# Mutations in a minibinder against a TlpA family protein disulfide reductase

The target is a TlpA family protein disulfide reductase from a Saprospiraceae bacterium.

Target sequence: MKQLLQILFFFTLGTSFLVAQEITFIDREQITRWKNSESDTVFVINFWATWCGPCVKELPAFEKLQEEYADKQVQVILVNNDFKKQFESRVIPFVQERNLKSRVVFMNESNPNKWIDLVSEEWSGALPATIIISGKKKQTLFFEKSFEYEELEKALLRVL

Starting binder, 87 residues: MNLRVISDFFRELEKVVEAAENGEEVEKDFDRLLNEFADAMLEEDYEGQYEVLEAFVDKYGSIIPEDVKEQADNVLAEIEREAAAAQ

This is the structural model for those sequences.
């Protein structure tokens, strides 16, 4: 009886700490909404996938940016491009295991040729890619490259 | 890794599946597409290459010719070896 109560206590305590962020699905209309935003919030939007090595290597830079600028009207958004069938088997566990704090959304468009140009006409479609949008300043910066934190922060500061 | 390359590869693979269903011989077309995909992928994209080809086998493996499926499985195994060697 005492050992059973201890086991139940550990299980309930463990489960109460496993809160995962909910990952919403987006379509190409969300890209248009970000680009047309007149919000004071600067959006730092990163396009990535769990199977993209350079994407995964740069995620800590985006997490640090969100933490350092949390109170500065900056929102980092991590747009996942894994295959839809791998959403539950790969994306959800990856976000939980890495404890990603930035908002993660899933790109739910089956044909990337229909939305890549909406992000930027300069974009070849290669991952990783980042777009930084200041609706207030009417500025948009696009980068088809991976970032170290210092480079990413410099890019953000160009539009703050 | 390039999202347009991945999308175009799957679209071309679907054409190969349709040709196979119509009784055409497709091994050369499939081999050409695999080589074109490998050439288009970035060097560090082994996991991306694996996921794309695995998705094809999962979706079409029961309806493509057995020799095409075996060739795809052999390519998957090679990608795993290359990924392990790069670590």

All structures and binding effects described here were computed, and none was measured in an experiment.

## Design 1: R4Q + I6M + D58E

R4Q + I6M + D58E was predicted to bind worse than the starting baseline. In the binder's first helix, Arg4 had formed a salt bridge with target Asp117, and Ile6 had rested against target Trp51 and Phe83. Asp58, in helix 3, had paired with target Lys85. The variant could not be placed reliably, and no single mutation could be blamed.

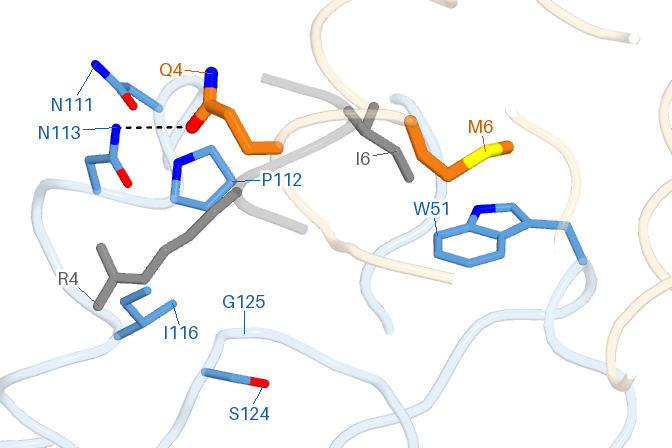
R4Q and I6M near target Trp51, Asn113 and Ile116, with old side chains gray, new ones orange and target residues blue. Each close-up shows one of several predicted models, with close polar atoms joined by dashes; some don't hold up in repeat predictions, and the text doesn't count them.

## Design 2: E54V

E54V left predicted binding about the same. Glutamate and valine at this helix 3 position both only grazed target Gln86, suggesting that the charge contributed little.

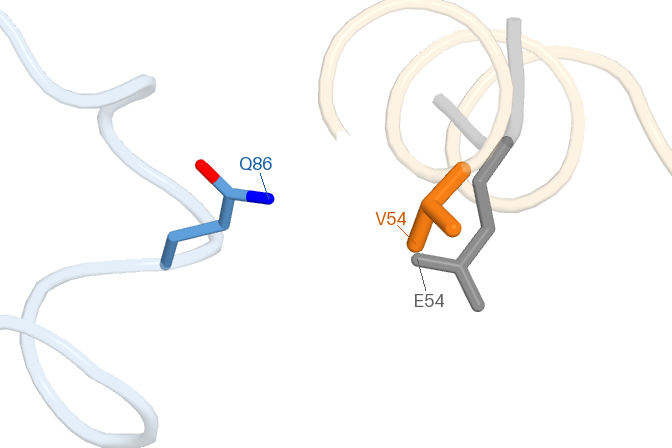
E54V beside target Gln86.

## Design 3: E51W

With E51W, the modelled interaction hardly changed. Binder Glu51, in helix 3, had hydrogen-bonded to target Gln86 and formed a salt bridge with target Arg90. Tryptophan lost these bonds but still lay against target Trp51 and Arg90. Either the bonds mattered little or the large ring compensated.

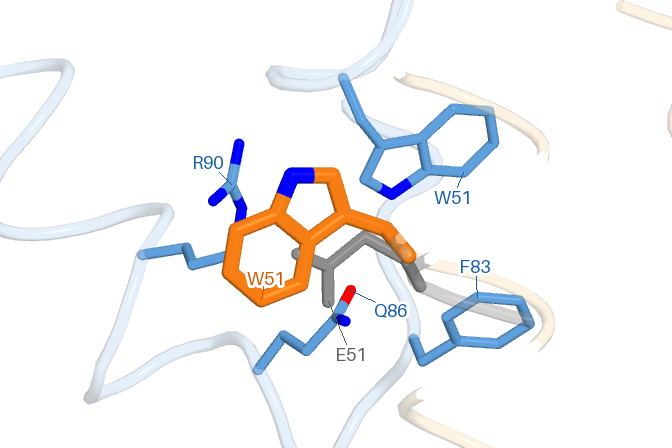
E51W among target Trp51, Phe83, Gln86 and Arg90.

## Design 4: E47A

E47A was predicted to bind about as well as the baseline. Alanine gave up this helix 3 residue's salt bridge with target Arg90 and most of its contact with target Trp51, so both appeared dispensable.

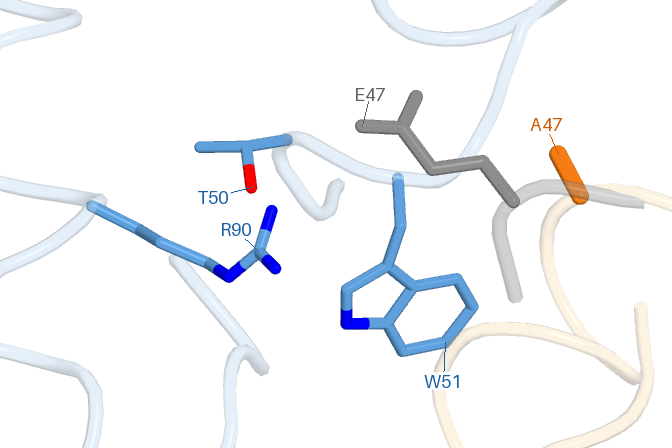
E47A near target Thr50, Trp51 and Arg90.

## Design 5: R11E + E44M + E54A

The modelled interaction got weaker with R11E + E44M + E54A. Binder Arg11 had hydrogen-bonded to target Asn111, whereas Glu44 and Glu54 had only brushed target Pro54 and Gln86, respectively. Charge reversal at position 11 was a plausible cause, but it was not isolated, and the new pose was uncertain.

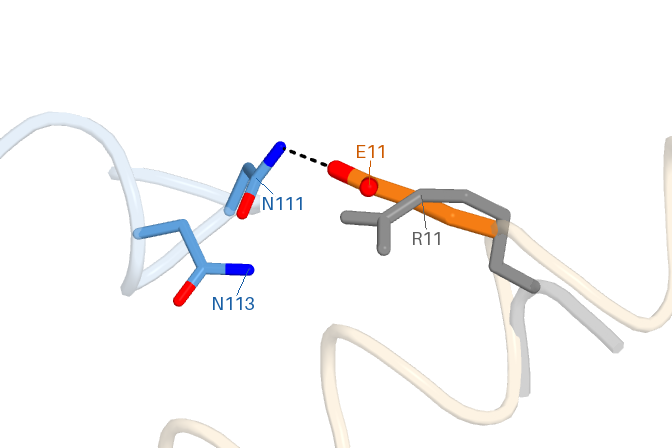
R11E near target Asn111 and Asn113.

## Design 6: R4K

R4K was predicted to bind worse and gave no dependable pose. Besides pairing with target Asp117, binder Arg4 had lain against Ile116 and hydrogen-bonded to Asn113 and the Ser124 backbone. Lysine kept the charge, so the loss probably reflected arginine's longer reach and its ability to donate hydrogen bonds across a broad, flat tip.

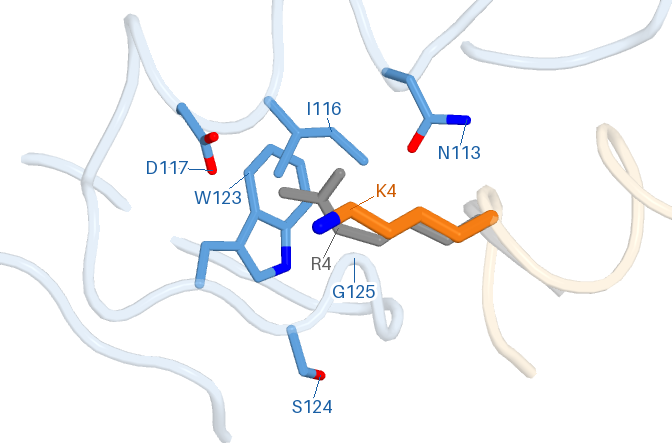
R4K near target Asn113, Ile116, Asp117 and Ser124.

## Design 7: I6P + S7I + E51Y

Predicted binding got worse with I6P + S7I + E51Y. Binder Ile6 had contacted target Trp51 and Phe83, Ser7 had sat against target Pro112, and Glu51 had bonded to target Gln86 and Arg90. Proline may have disrupted helix 1, or isoleucine crowded Pro112, but the variant's placement was too uncertain to tell.

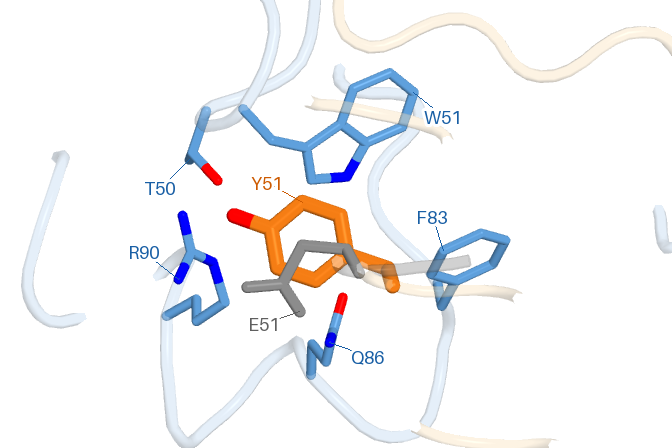
E51Y near target Trp51, Gln86 and Arg90, with the variant laid onto the earlier design's pose.

## Design 8: L3F + F10L + E44D

L3F + F10L + E44D was predicted to bind far worse, with no reliable pose. Binder Leu3 had nestled among target Asn81, Pro112, Trp115, Ile116, Trp123 and Leu127. Binder Phe10 had met target Phe83, while Glu44 was peripheral. Enlarging one hydrophobic side chain and shrinking another may have spoiled the fit of helix 1.

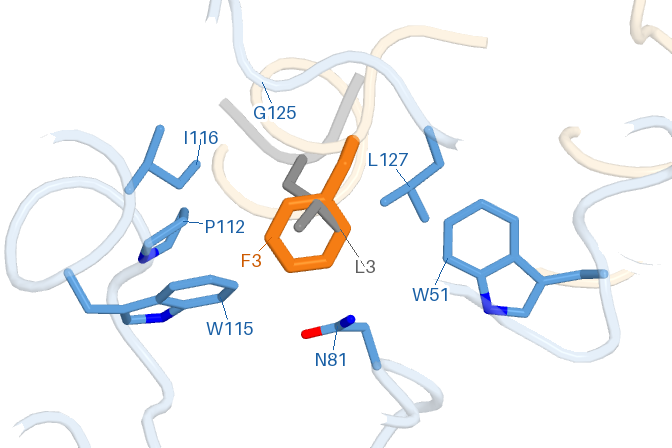
L3F among target Asn81, Pro112, Trp115, Ile116 and Leu127.

## Design 9: L3V

L3V made the modelled interaction weaker and left the pose unresolved. Valine is shorter than leucine and branches next to the backbone, so it probably could not fill the largely hydrophobic pocket around target Trp115 and Leu127.

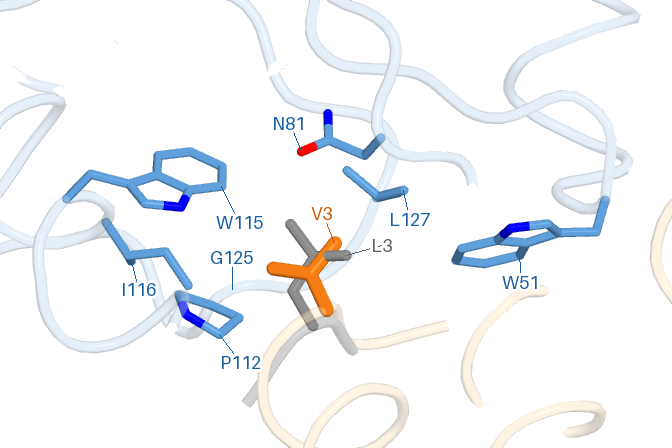
L3V among target Asn81, Pro112, Trp115, Ile116 and Leu127.

## Design 10: N2T

N2T was predicted to bind worse. Binder Asn2, just before helix 1, had hydrogen-bonded to the backbone of target Ser124 and lain along Gly125 and Ala126. Threonine's shorter, branched side chain may have suited that loop poorly, though no trustworthy pose was available to show it.

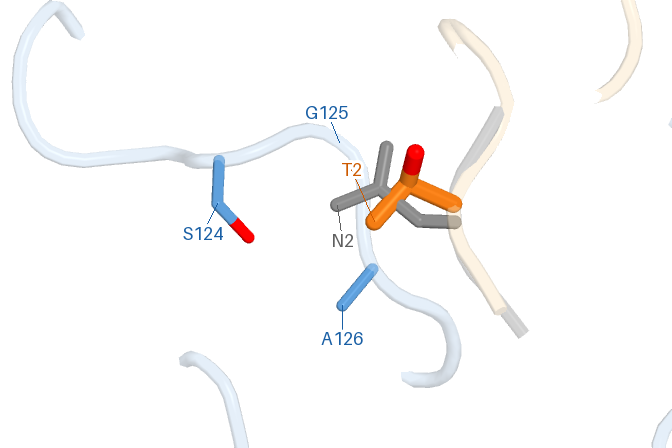
N2T beside target Ser124, Gly125 and Ala126.

## Design 11: E54S

E54S made little difference to predicted binding. Serine lost the marginal contact with target Gln86, and elsewhere binder Asp8 gained a hydrogen bond to target Asn113. As with valine, position 54 appeared tolerant.

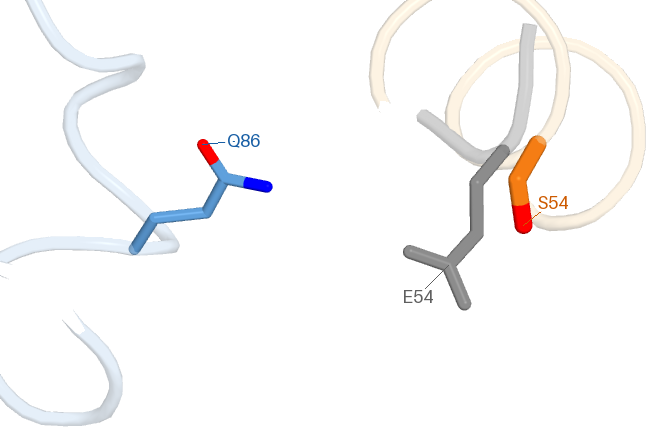
E54S near target Gln86.

## Design 12: L3F + S7R + D8Y

For L3F + S7R + D8Y, the modelled interaction got weaker. All these mutations added bulk to helix 1: in the Leu3 pocket, against target Pro112, and where Asp8 had skimmed target Asn113. Crowding was a reasonable explanation, but the pose was uncertain and the effects could not be separated.

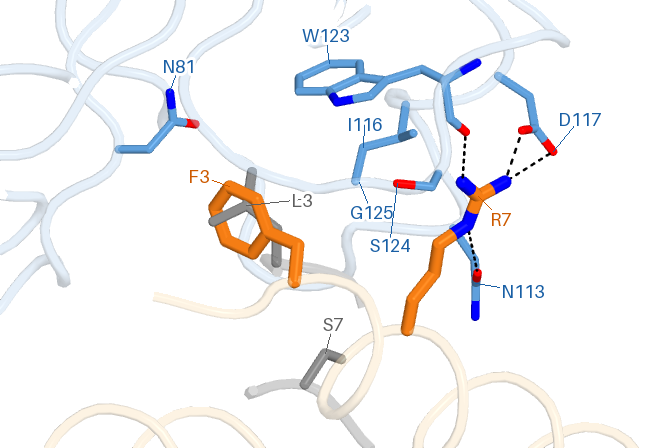
L3F and S7R near target Asn81, Asn113, Ile116 and Trp123.

## Design 13: M1W

M1W was predicted to bind far better and became the baseline. Like methionine, the N-terminal tryptophan lay against target Trp51 and made a backbone hydrogen bond with target Leu127. Its broad aromatic ring probably covered Trp51 more effectively.

The pose also shifted. Binder Leu3 gained contact with target Trp51, and Arg11 reached target Ser110, hydrogen-bonding to its backbone. Contacts were lost between binder Asn2 and target Ala126, Leu3 and target Ile116, and Glu47 and target Trp51.

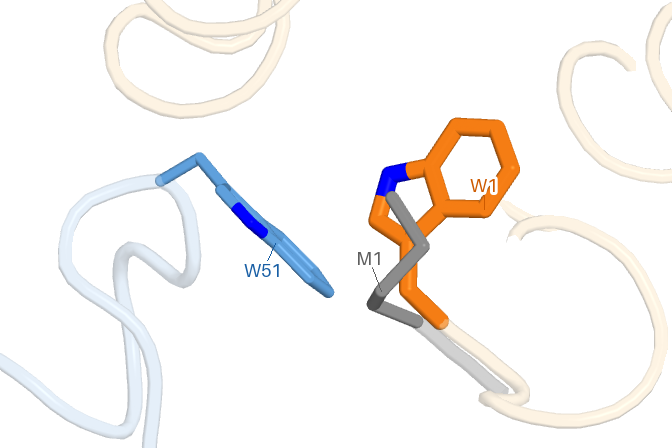
M1W beside target Trp51.

## Design 14: L34M

L34M was predicted to bind much like the new baseline and was not kept. In helix 2, both side chains rested against target Phe83 and Lys85, with a backbone hydrogen bond to Gln86. The similarly hydrophobic methionine also packed against Gln86, to no evident benefit.

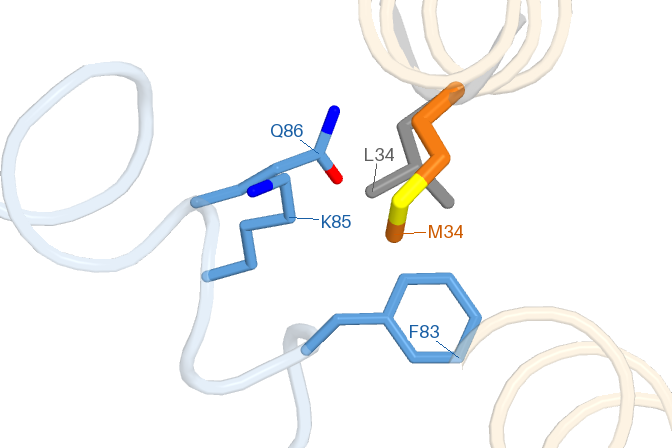
L34M near target Phe83, Lys85 and Gln86.

## Design 15: E27A + L42R + Q71L

The modelled interaction got stronger with E27A + L42R + Q71L, and all three mutations joined Trp1 in the baseline. In helix 2, Ala27 gave up a salt bridge with target Lys85. Arg42 retained leucine's packing and backbone hydrogen bond with target Trp51 and also reached Phe94, although it brought positive charge near target Arg90 and Arg98. Position 71, in helix 4, had no persistent target contact either way.

Elsewhere, binder Asp8 gained a hydrogen bond to target Asn113, and Arg11 lost its bond to the target Ser110 backbone. The Phe94 contact may have helped, but no mutation was tested alone.

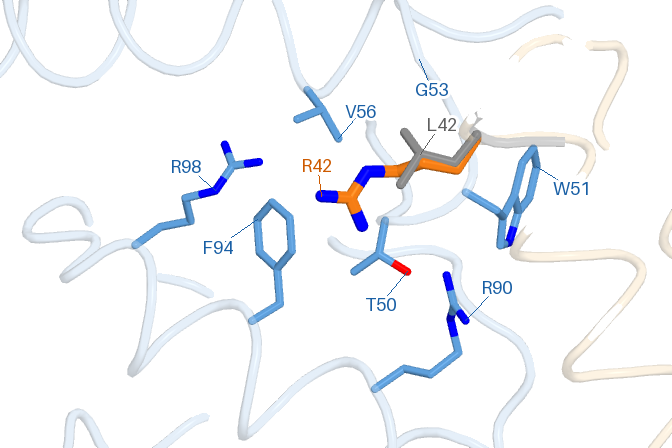
L42R near target Trp51, Arg90, Phe94 and Arg98.

## Design 16: W1M

The reversion W1M was predicted to bind far worse, so Trp1 stayed. Methionine kept the contacts with target Trp51 and Leu127, but the pose moved. Binder Asn2, Leu3 and Glu47 regained the contacts lost in design 13, while Leu3 left target Trp51. Binder Ser7 and Asp8 lost their hydrogen bonds to target Ser110 and Asn113, respectively. This supported the inference that the large ring helped seat the whole binder.

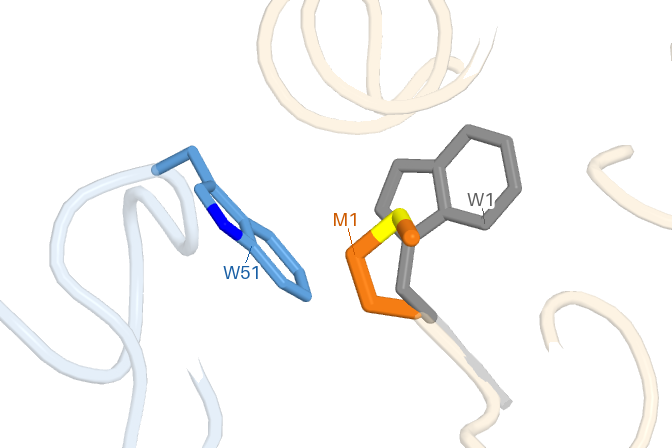
W1M beside target Trp51.

## Design 17: M41Y

M41Y made the modelled interaction much weaker and was dropped. Binder Met41, in helix 2, had lain against target Trp51, whereas tyrosine contacted target Cys52 instead. Binder Leu3 also left Trp51, Ile6 left target Phe83, and Ser7 lost its bond to target Ser110. New contacts from Trp1, Asn2 and Leu3 to target Phe83, Ala126 and Ile116, respectively, did not make up for this. The rigid ring probably could not fit where flexible methionine had.

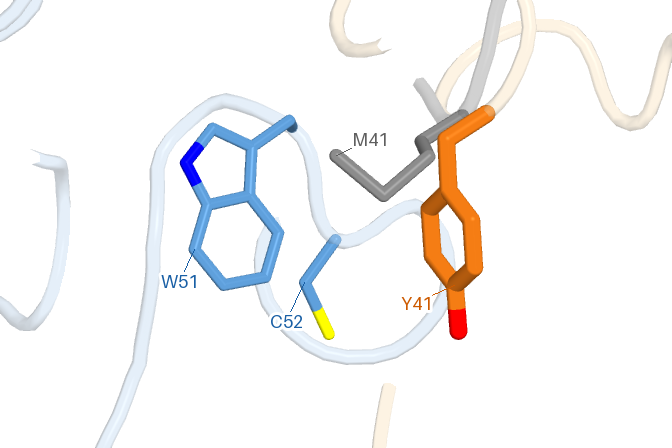
M41Y near target Trp51 and Cys52.

## The final design and what the target wants

Design 15 was the best overall. Carrying M1W + E27A + L42R + Q71L, it had a confidently modelled interface and was predicted to bind far better than the start.

Final sequence: WNLRVISDFFRELEKVVEAAENGEEVAKDFDRLLNEFADAMREEDYEGQYEVLEAFVDKYGSIIPEDVKELADNVLAEIEREAAAAQ

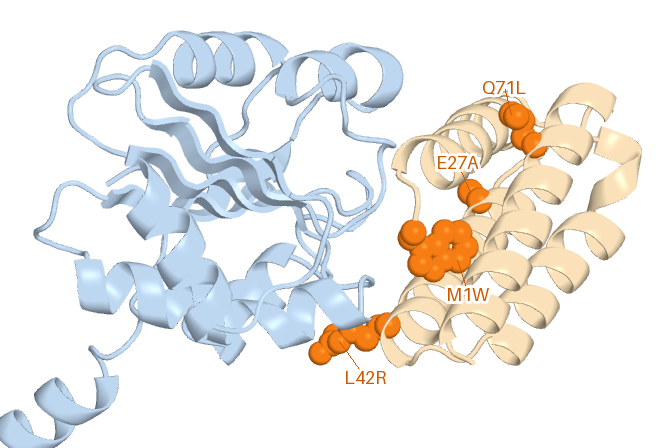
The final complex, with the target pale blue, the binder pale orange and side chains that differ from the start shown as orange spheres.

The predictions favored hydrophobic packing around target Trp51, supplied by binder Trp1, Leu3, Ile6, Ala38, Met41 and Arg42. The clearest preferences were a large aromatic ring at position 1 and flexible methionine over tyrosine at 41. Next to Trp1, the models favored asparagine at 2 along the target's Ser124 loop, leucine at 3 in the pocket, and arginine at 4 facing Asp117.

Target Phe83 was covered by binder Ile6, Phe10 and Leu34, with methionine tolerated at 34. Binder Asp31, Asp39 and Glu44 paired with target Lys85, Arg90 and Lys57, respectively, though their individual value was not established. Helix 3 positions 47, 51 and 54 tolerated single mutations in the starting design and lay outside the final interface.

The predictions argued against methionine at 1, tyrosine at 41, and even the conservative mutations N2T, L3V and R4K. Phenylalanine at 3, proline at 6 and bulky residues at 7 also looked risky, although they were tested only in combinations.